Researcher: The binder covers a stretch of strands and the neighbouring helices and loop on a DUF4440 domain-containing protein. The target sequence is MNWKRIIPLGLVVFFLGKFFLTNTGFTEEGRVLQVVDQTAEAVEEKNREKLSAALSEDYSDRTGLDKSGLLDLAQRYFNSRNQIEVIRVSSDVDFPSEDRAIGTIRFQVIGNIGGDLYHGFRDSSALGEKIIYRLQKVGGDWKIVSIDPERGTWR

The starting design, an 87-residue helical minibinder, is DLLREQAEFIRRLGVTTKPELRFAVVAFAILNLALEEVDPGDVDEADVEALADEAMAEGARNSGITMEEARPELVRLGLKYLERRRQ

The two are predicted to dock like this:
Amino acid sequence: MNWKRIIPLGLVVFFLGKFFLTNTGFTEEGRVLQVVDQTAEAVEEKNREKLSAALSEDYSDRTGLDKSGLLDLAQRYFNSRNQIEVIRVSSDVDFPSEDRAIGTIRFQVIGNIGGDLYHGFRDSSALGEKIIYRLQKVGGDWKIVSIDPERGTWR
Amino acid sequence: DLLREQAEFIRRLGVTTKPELRFAVVAFAILNLALEEVDPGDVDEADVEALADEAMAEGARNSGITMEEARPELVRLGLKYLERRRQ
């Protein structure tokens, strides 16, 4: 084995390790990820109210949806699936300021209309969809002000 | 096609529970994401085994369980992926 093999693999392991340390080392990051995970749980539970509680009243995304628009879209998705599983594959949280956060989250979404959830269709790519969450801290609570898939669509 | 390979990986593991699904999905994704970051000419079988071990660890952290039978499948998938990229 030569040193050229160790350096590239070491860089990959270093970046993965940095990812782990970032997620476990920050209380504010953990609080932001709790709000992000609340949206994932809300989708799995088909719970509009739980999703609404995570969103800012000022919610606005690149597709032109406000808070009620996003909730209506989510409700249509809930009505179209028997079971939904939302799996957070990875996350990276940046804080441009004390009261603003940007979460770059990779979710895999698995849904079915019927049949076997584990061998059914996928609502996302096999590596997960990269989704940009923007949050603002208001009165000590983090609220989501936008959710934007990196590729511009939810598929 | 990664979607077909993911579905086959899940099927071969005999996934029947939500923790097993979470383990398999995360381990598969982490392995493939790591392999996308490397130059295929710089990575050998031992490196793929190390990445598979990391994928196993992340799958376990996410799901709270470990599926040891996944390791040889992750190694096989990783080697297959690198072979495709070298062409």
């Amino acid at each position: 084995m030569n040193w050229k093999r160790i350096i590239p693999l070491g860089l990959v392991v270093f970046f993965l390790g940095k990812f782990f340390l970032t997620n476990t080392g920050f209380t504010e990051e953990g609080r932001v990820l709790q709000v992000v995970d609340q949206t994932a749980e809300a989708v799995e539970e088909k719970n509009r109210e739980k999703l609404s509680a995570a969103l800012s009243e000022d919610y606005s995304d690149r597709t032109g949806l406000d808070k009620s628009g996003l909730l209506d879209l989510a409700q249509r998705y809930f009505n179209s699936r028997n079971q939904i599983e939302v799996i957070r594959v990875s996350s990276d949280v940046d804080f441009p300021s004390e009261d603003r956060a940007i979460g770059t989250i990779r979710f895999q979404v698995i849904g079915n209309i019927g049949g076997d959830l584990y061998h059914g269709f996928r609502d996302s790519s096999a590596l997960g969809e990269k989704i940009i969450y923007r949050l603002q801290k208001v009165g000590g609570d983090w609220k989501i002000v936008s959710i934007d898939p990196e590729r511009g669509t939810w598929r | 096609d990664l979607l077909r390979e993911q579905a086959e990986f899940i099927r071969r593991l005999g996934v029947t529970t939500k923790p097993e699904l979470r383990f398999a999905v995360v381990a598969f994704a982490i392995l493939n994401l790591a392999l996308e970051e490397v130059d295929p000419g710089d990575v050998d079988e031992a490196d793929v085994e190390a990445l598979a071990d990391e994928a196993m660890a992340e799958g376990a952290r996410n799901s709270g369980i470990t599926m040891e039978e996944a390791r040889p499948e992750l190694v096989r998938l990783g080697l297959k992926y690198l072979e495709r990229r070298r062409q």

Modeller: That surface mixes hydrophobic and charged side chains. Binder helix 2 lies across target strand residues Ile87 and Val89, while helix 1 meets the region around target Arg122 and Ala126. All structures and outcomes here are predictions, untested by experiment.

Researcher: Take the binder substitutions A7Y+F28Y+I30H. Ala7 grazes target Arg122, Phe28 grazes Ala126, and Ile30 grazes Val89.

Modeller: This variant scores above the start and becomes the template, our best design so far. Tyr7 rests against target His119, Tyr28 against Leu127, and His30 hydrogen-bonds to the Val89 backbone. Firmer contacts probably help, though no single substitution can take the credit.

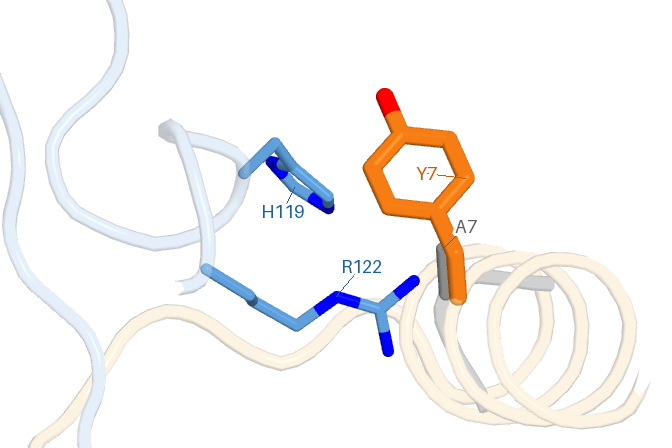
A7Y near target His119 and Arg122, with the old side chain gray, the new one orange and target residues blue. Each close-up shows one of several predicted models, with close polar atoms joined by dashes; the text goes by what most predictions agree on, which may be fewer bonds.

Researcher: What about Y7W+E36S+V43L? Tyr7 contacts target His119, Glu36 brushes Leu127, and Val43 has no steady partner.

Modeller: It scores below the template. Trp7 reaches target Tyr118, His119 and Phe121, while Ser36 and Leu43 make no lasting contact. The contacts don't explain the decline.

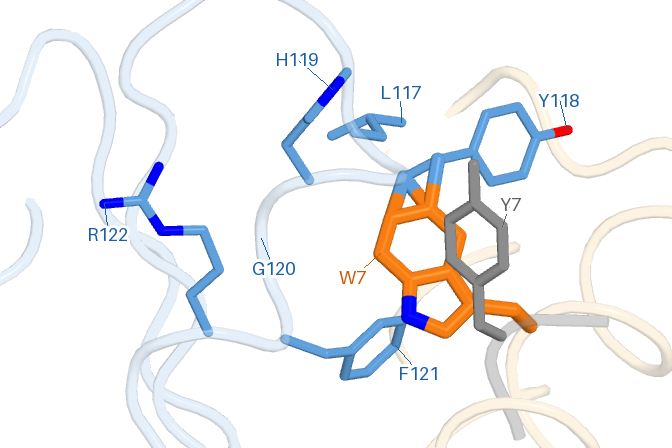
Y7W beside target residues Leu117 through Arg122.

Researcher: And K18H+L21Y+E37M? In helix 2, Lys18 forms a salt bridge with target Glu85, Leu21 touches Glu85, Ile110 and Tyr118, and Glu37 has no partner.

Modeller: That is computed to be strongly unfavorable. His18 hydrogen-bonds to Glu85, Tyr21 meets Ile87, Ile110, Leu117 and Phe121, and Met37 stays free. Binder Ala29 and Asn32 lose target Leu127. Giving up the charge pair may be costly, as may the added bulk.

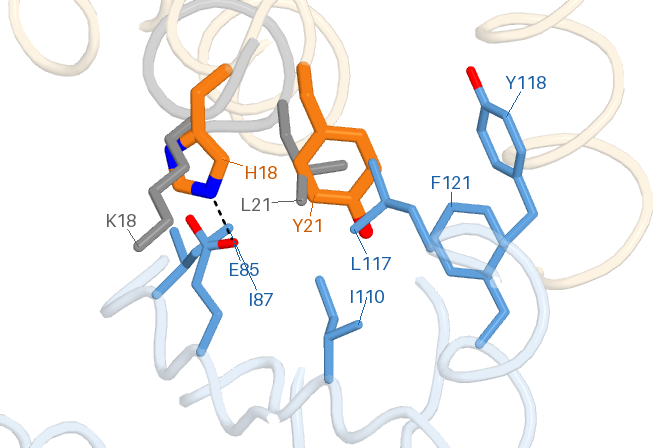
L21Y and K18H with target Glu85, Ile87, Ile110 and Phe121.

Researcher: Suppose L21V alone replaces that leucine against target Glu85, Ile110 and Tyr118.

Modeller: The variant falls below the template. The binder repositions, and Val21 only skims Ile87 and Ile110. Valine is probably too short to fill leucine's space.

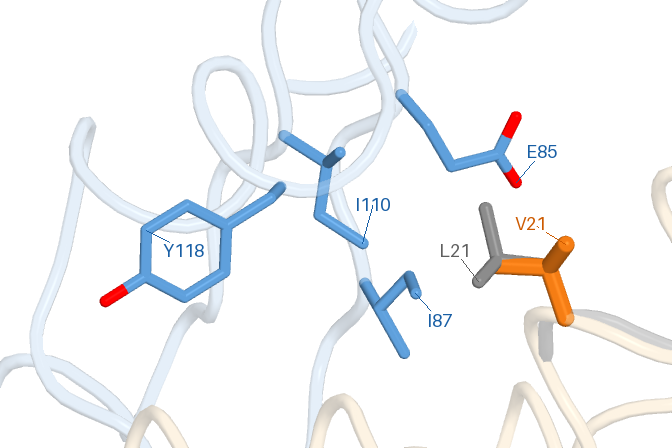
L21V with target Glu85, Ile87, Ile110 and Tyr118.

Researcher: How does R22A fare? Arg22 pairs with target Glu44 and leans on Ile87.

Modeller: It is computed to be favorable and becomes the template. Ala22 keeps the Ile87 contact, and the binder settles differently, bringing its Arg4 to target Tyr118 and Tyr7 to Leu117. A small side chain seems to permit a fit worth more than the salt bridge.

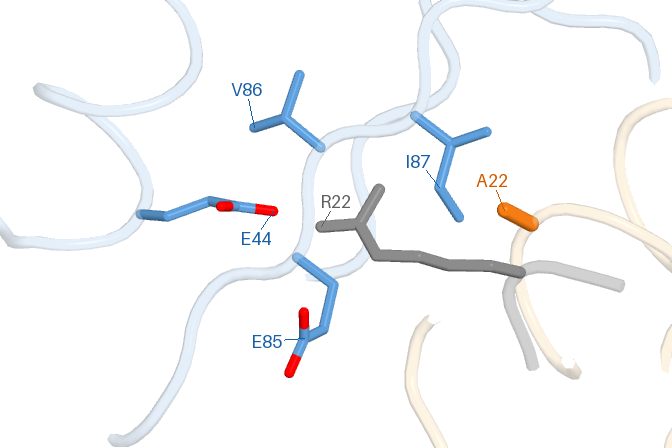
R22A with target Glu44, Glu85, Val86 and Ile87.

Researcher: Consider L2I+A29Y+N62Q. Leu2 touches target Ala126 and Leu127, Ala29 touches Val89 and Leu127, and Asn62, in helix 3, hydrogen-bonds to the Arg88 backbone.

Modeller: Together they score below the template. Ile2 retains only Leu127, Gln62 keeps the bond, and Tyr29 adds Ser90 and Arg106. The binder moves, and its Leu3 and Gln6 lose contacts, so the large ring may lever helix 1 away.

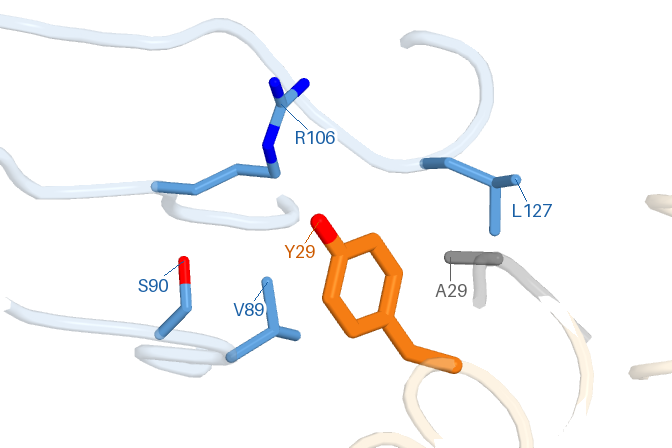
A29Y with target Val89, Ser90, Arg106 and Leu127.

Researcher: What of Q6Y+A22V+L33I? Gln6 hydrogen-bonds to target Gln108 and the Ala126 backbone and touches Phe121. Ala22 meets Ile87, and Leu33 meets Arg106 and Leu127.

Modeller: The result is far below the template. Tyr6 keeps the Gln108 bond but loses the backbone bond and Phe121. Val22 stays on Ile87, while Ile33 loosens. The binder is displaced, perhaps because these new shapes fit poorly.

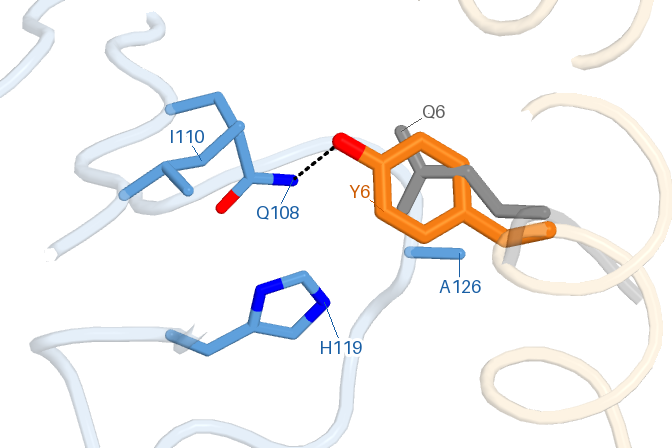
Q6Y with target Gln108, Ile110, His119 and Ala126, the old binder overlaid on the new pose.

Researcher: And L3A+V26I+Y81E? Leu3 lies against target Phe121, Arg122 and Ala126, Val26 skims Ile87 through Val89, and Tyr81, in helix 4, has no steady contact.

Modeller: This scores above the template and replaces it. Ala3 touches only lightly, Ile26 sits firmly against Ile87, and Glu81 remains free. Better hydrophobic cover of Ile87 may contribute, even though binder Asn62 loses its backbone bond.

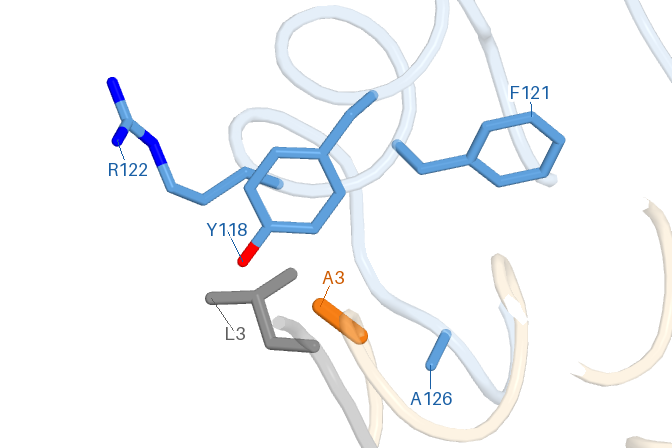
L3A with target Tyr118, Phe121, Arg122 and Ala126.

Researcher: What does Y7P do? Tyr7 now nestles against target Leu117, Tyr118 and Phe121.

Modeller: It is computed to be highly unfavorable. Pro7 merely brushes Tyr118, and binder Arg4 and Ile10 lose their partners. Proline removes the aromatic ring and, lacking a backbone NH, probably distorts helix 1.

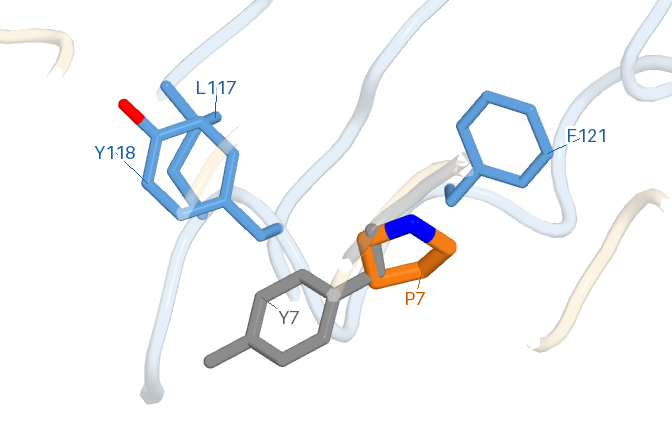
Y7P with target Leu117, Tyr118 and Phe121.

Researcher: Take A22R+H30A+T66S. Ala22 contacts target Ile87, His30 bonds to the Val89 backbone, and loop residue Thr66 has no partner.

Modeller: That scores far below the template. Arg22 only skims Val86 through Arg88, without regaining its salt bridge, and neither Ala30 nor Ser66 holds the target. Crowding at position 22 and the missing hydrogen bond are both plausible causes.

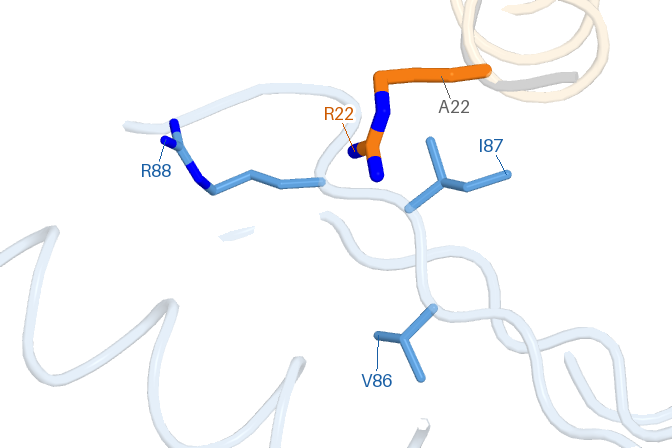
A22R with target Val86, Ile87 and Arg88.

Researcher: How about Y7K+P19D+I26K? Tyr7 covers target Leu117, Tyr118 and Phe121, Pro19 has no steady contact, and Ile26 meets Ile87.

Modeller: The combination is computed to be unfavorable. Lys7 grazes His119, Gly120 and Arg122, Asp19 stays free, and Lys26 lies along Ile87 and Val89. Binder Gln6 and Ile10 lose target Phe121, suggesting lysine stands in poorly for the ring.

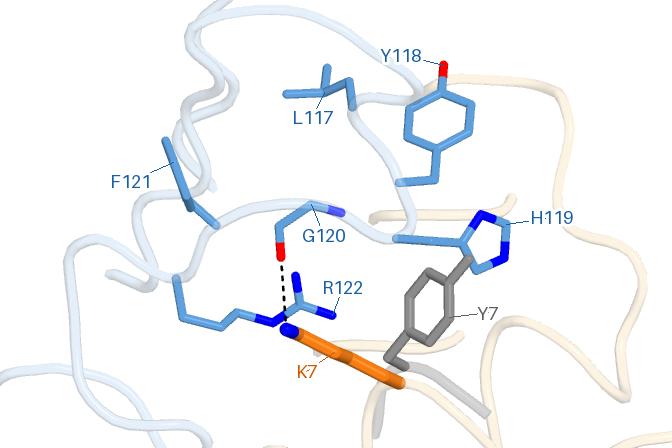
Y7K beside target residues Leu117 through Arg122.

Researcher: And L2K+I10D+P19G? Leu2 rests on target Leu127, Ile10 rests on Phe121, and Pro19 is unpartnered.

Modeller: This lands far below the template. Lys2 just reaches Ala126, Gly19 has no partner, and Asp10 forms a salt bridge with Arg122. Binder Gln6 loses its backbone bond. The new charge pair apparently cannot offset what is lost, including hydrophobic packing.

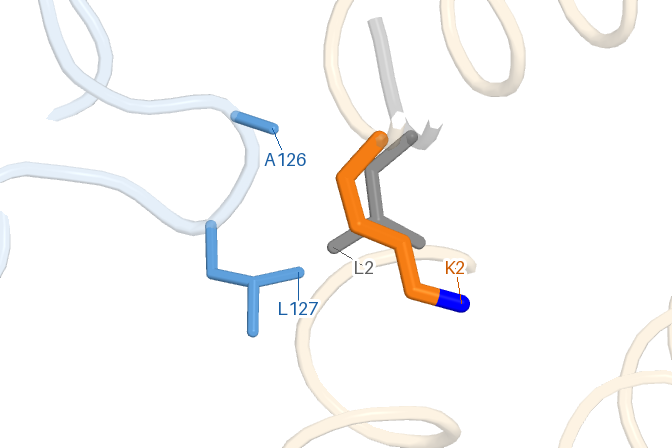
L2K with target Ala126 and Leu127.

Researcher: What happens with D1W+T16V+N32L? Asp1 brushes target Tyr118, loop residue Thr16 has no partner, and Asn32 touches Leu127.

Modeller: They are computed to be strongly unfavorable. Trp1 and Val16 find no steady contact, and Leu32 stays on Leu127. The binder shifts and its Arg4 leaves target Tyr118, but the contacts hardly account for so large a drop.

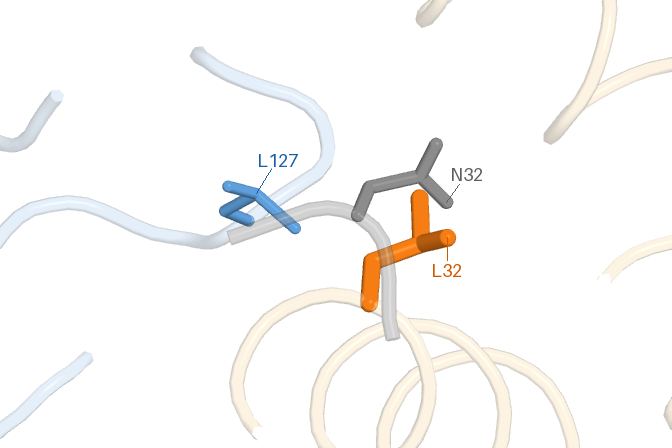
N32L with target Leu127.

Researcher: Consider R4K+A22V+A29S. Arg4 leans on target Tyr118, Ala22 on Ile87, and Ala29 on Val89 and Leu127.

Modeller: The variant scores well below the template, by a large margin. Lys4 loses Tyr118, Val22 keeps Ile87, and Ser29 retains only Leu127. Lysine lacks arginine's flat head for lying against a ring, and serine may be too polar for its hydrophobic neighbours.

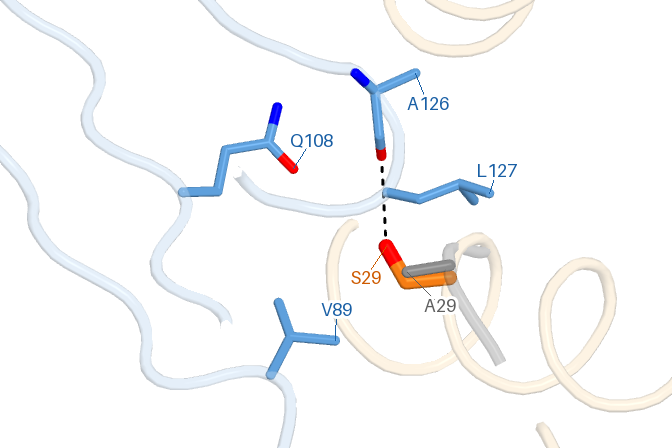
A29S with target Val89, Gln108, Ala126 and Leu127.

Researcher: And Y28R alone? Tyr28 lies against target Leu127.

Modeller: It is computed to be very unfavorable. Arg28 makes no steady contact, binder Leu2 also loses Leu127, and Gln6 loses its hydrogen bonds. The ring likely supports this whole corner of the interface.

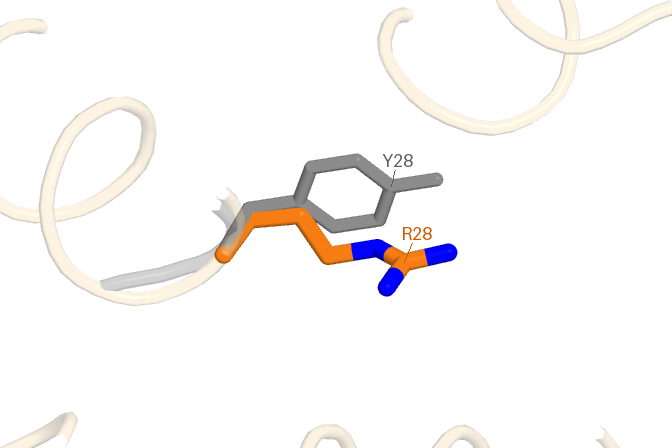
Y28R, with the old binder overlaid on the new pose and no target residue near enough to draw.

Researcher: What about A3H+Y7W+L21A? Ala3 skims target Tyr118, Phe121, Arg122 and Ala126, Tyr7 covers Leu117, Tyr118 and Phe121, and Leu21 touches Glu85.

Modeller: That comes in far below the template. His3 bonds to the Ser124 and Ala126 backbones, but Trp7 loses Phe121 and Ala21 only grazes Ile87 and Ile110. Shortening residue 21 may hurt, as it does with valine.

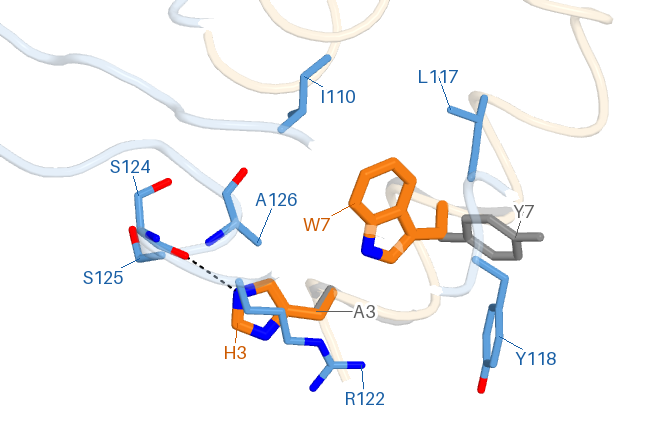
A3H and Y7W with target Leu117, Tyr118, Arg122, Ser124 and Ala126, the old binder overlaid on the new pose.

Researcher: Take A3G+Q6V+A29S. Ala3 has those light contacts, Gln6 bonds to target Gln108 and the Ala126 backbone, and Ala29 meets Val89 and Leu127.

Modeller: These are computed to be highly unfavorable. Gly3 and Val6 lose hold of the target, and Ser29 touches only faintly. Valine's side chain cannot hydrogen-bond, and glycine may loosen the helix.

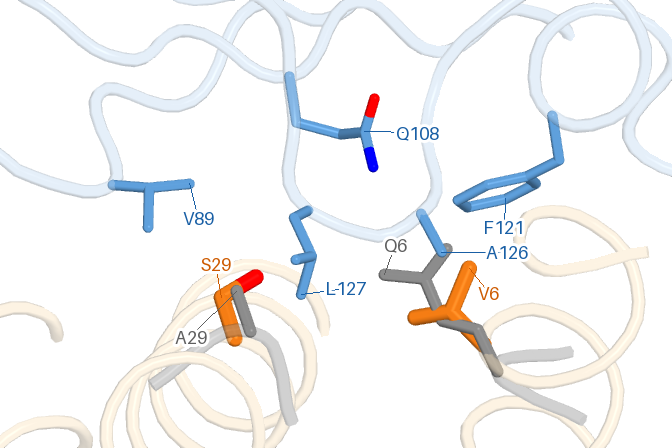
Q6V and A29S with target Val89, Gln108, Phe121, Ala126 and Leu127.

Researcher: And Q6K+I10L+A22Y? Gln6 bonds to target Gln108 and Ala126, both it and Ile10 touch Phe121, and Ala22 meets Ile87.

Modeller: The variant scores far below the template. Lys6 keeps the bonds, and Tyr22 adds others to Glu44 and the Val86 backbone, yet neither Lys6 nor Leu10 holds Phe121. The binder moves, and the extra bonds seem not to repay the lost packing.

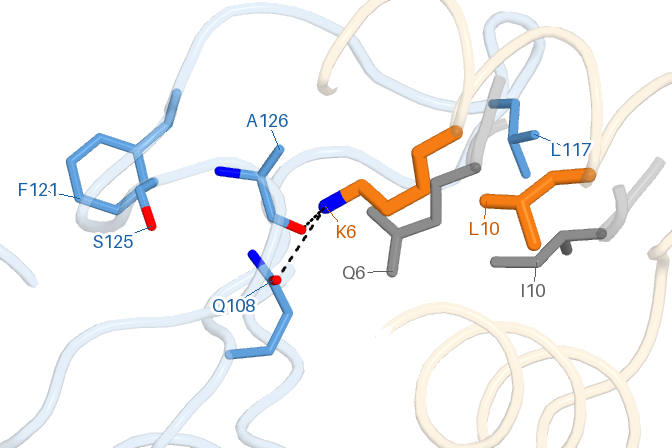
Q6K and I10L with target Gln108, Leu117, Phe121, Ser125 and Ala126.

Researcher: Which design is best overall?

Modeller: The one carrying L3A+A7Y+R22A+V26I+F28Y+I30H+Y81E, which scores far above the start, with a confidently predicted interface. Its sequence is DLAREQYEFIRRLGVTTKPELAFAVIAYAHLNLALEEVDPGDVDEADVEALADEAMAEGARNSGITMEEARPELVRLGLKELERRRQ

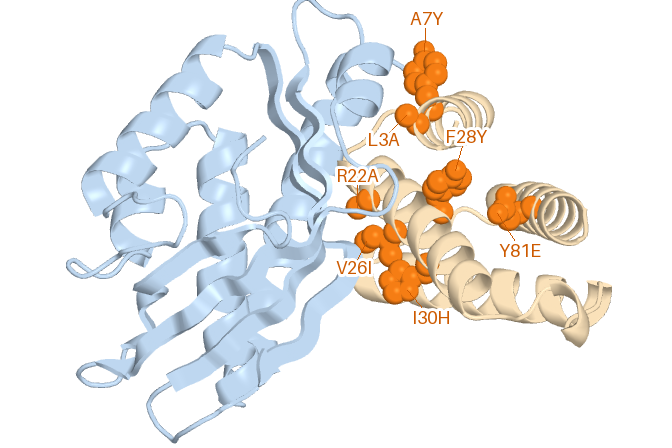
The whole complex, target pale blue and binder pale orange, with side chains that differ from the start as orange spheres.

Researcher: So what does this target want from a binder?

Modeller: The predictions favor hydrophobic cover of target Leu117, Tyr118 and Phe121 by binder Tyr7, flanked by Arg4 and Ile10. They favor Ala22, Val25 and Ile26 over target Ile87, and Leu2, Tyr28, Ala29 and Leu33 around target Leu127. The polar anchors are binder Gln6 to Gln108 and the Ala126 backbone, His30 to the Val89 backbone, and Lys18 to Glu44 and Glu85.

Single substitutions give the clearest guidance: keep leucine's length at binder position 21, stay small at 22, and avoid proline at 7 and arginine at 28. Less directly, the combined variants argue against bulk at 29, charges at 2, 7 and 10, and trading hydrophobic fit for extra polar contacts.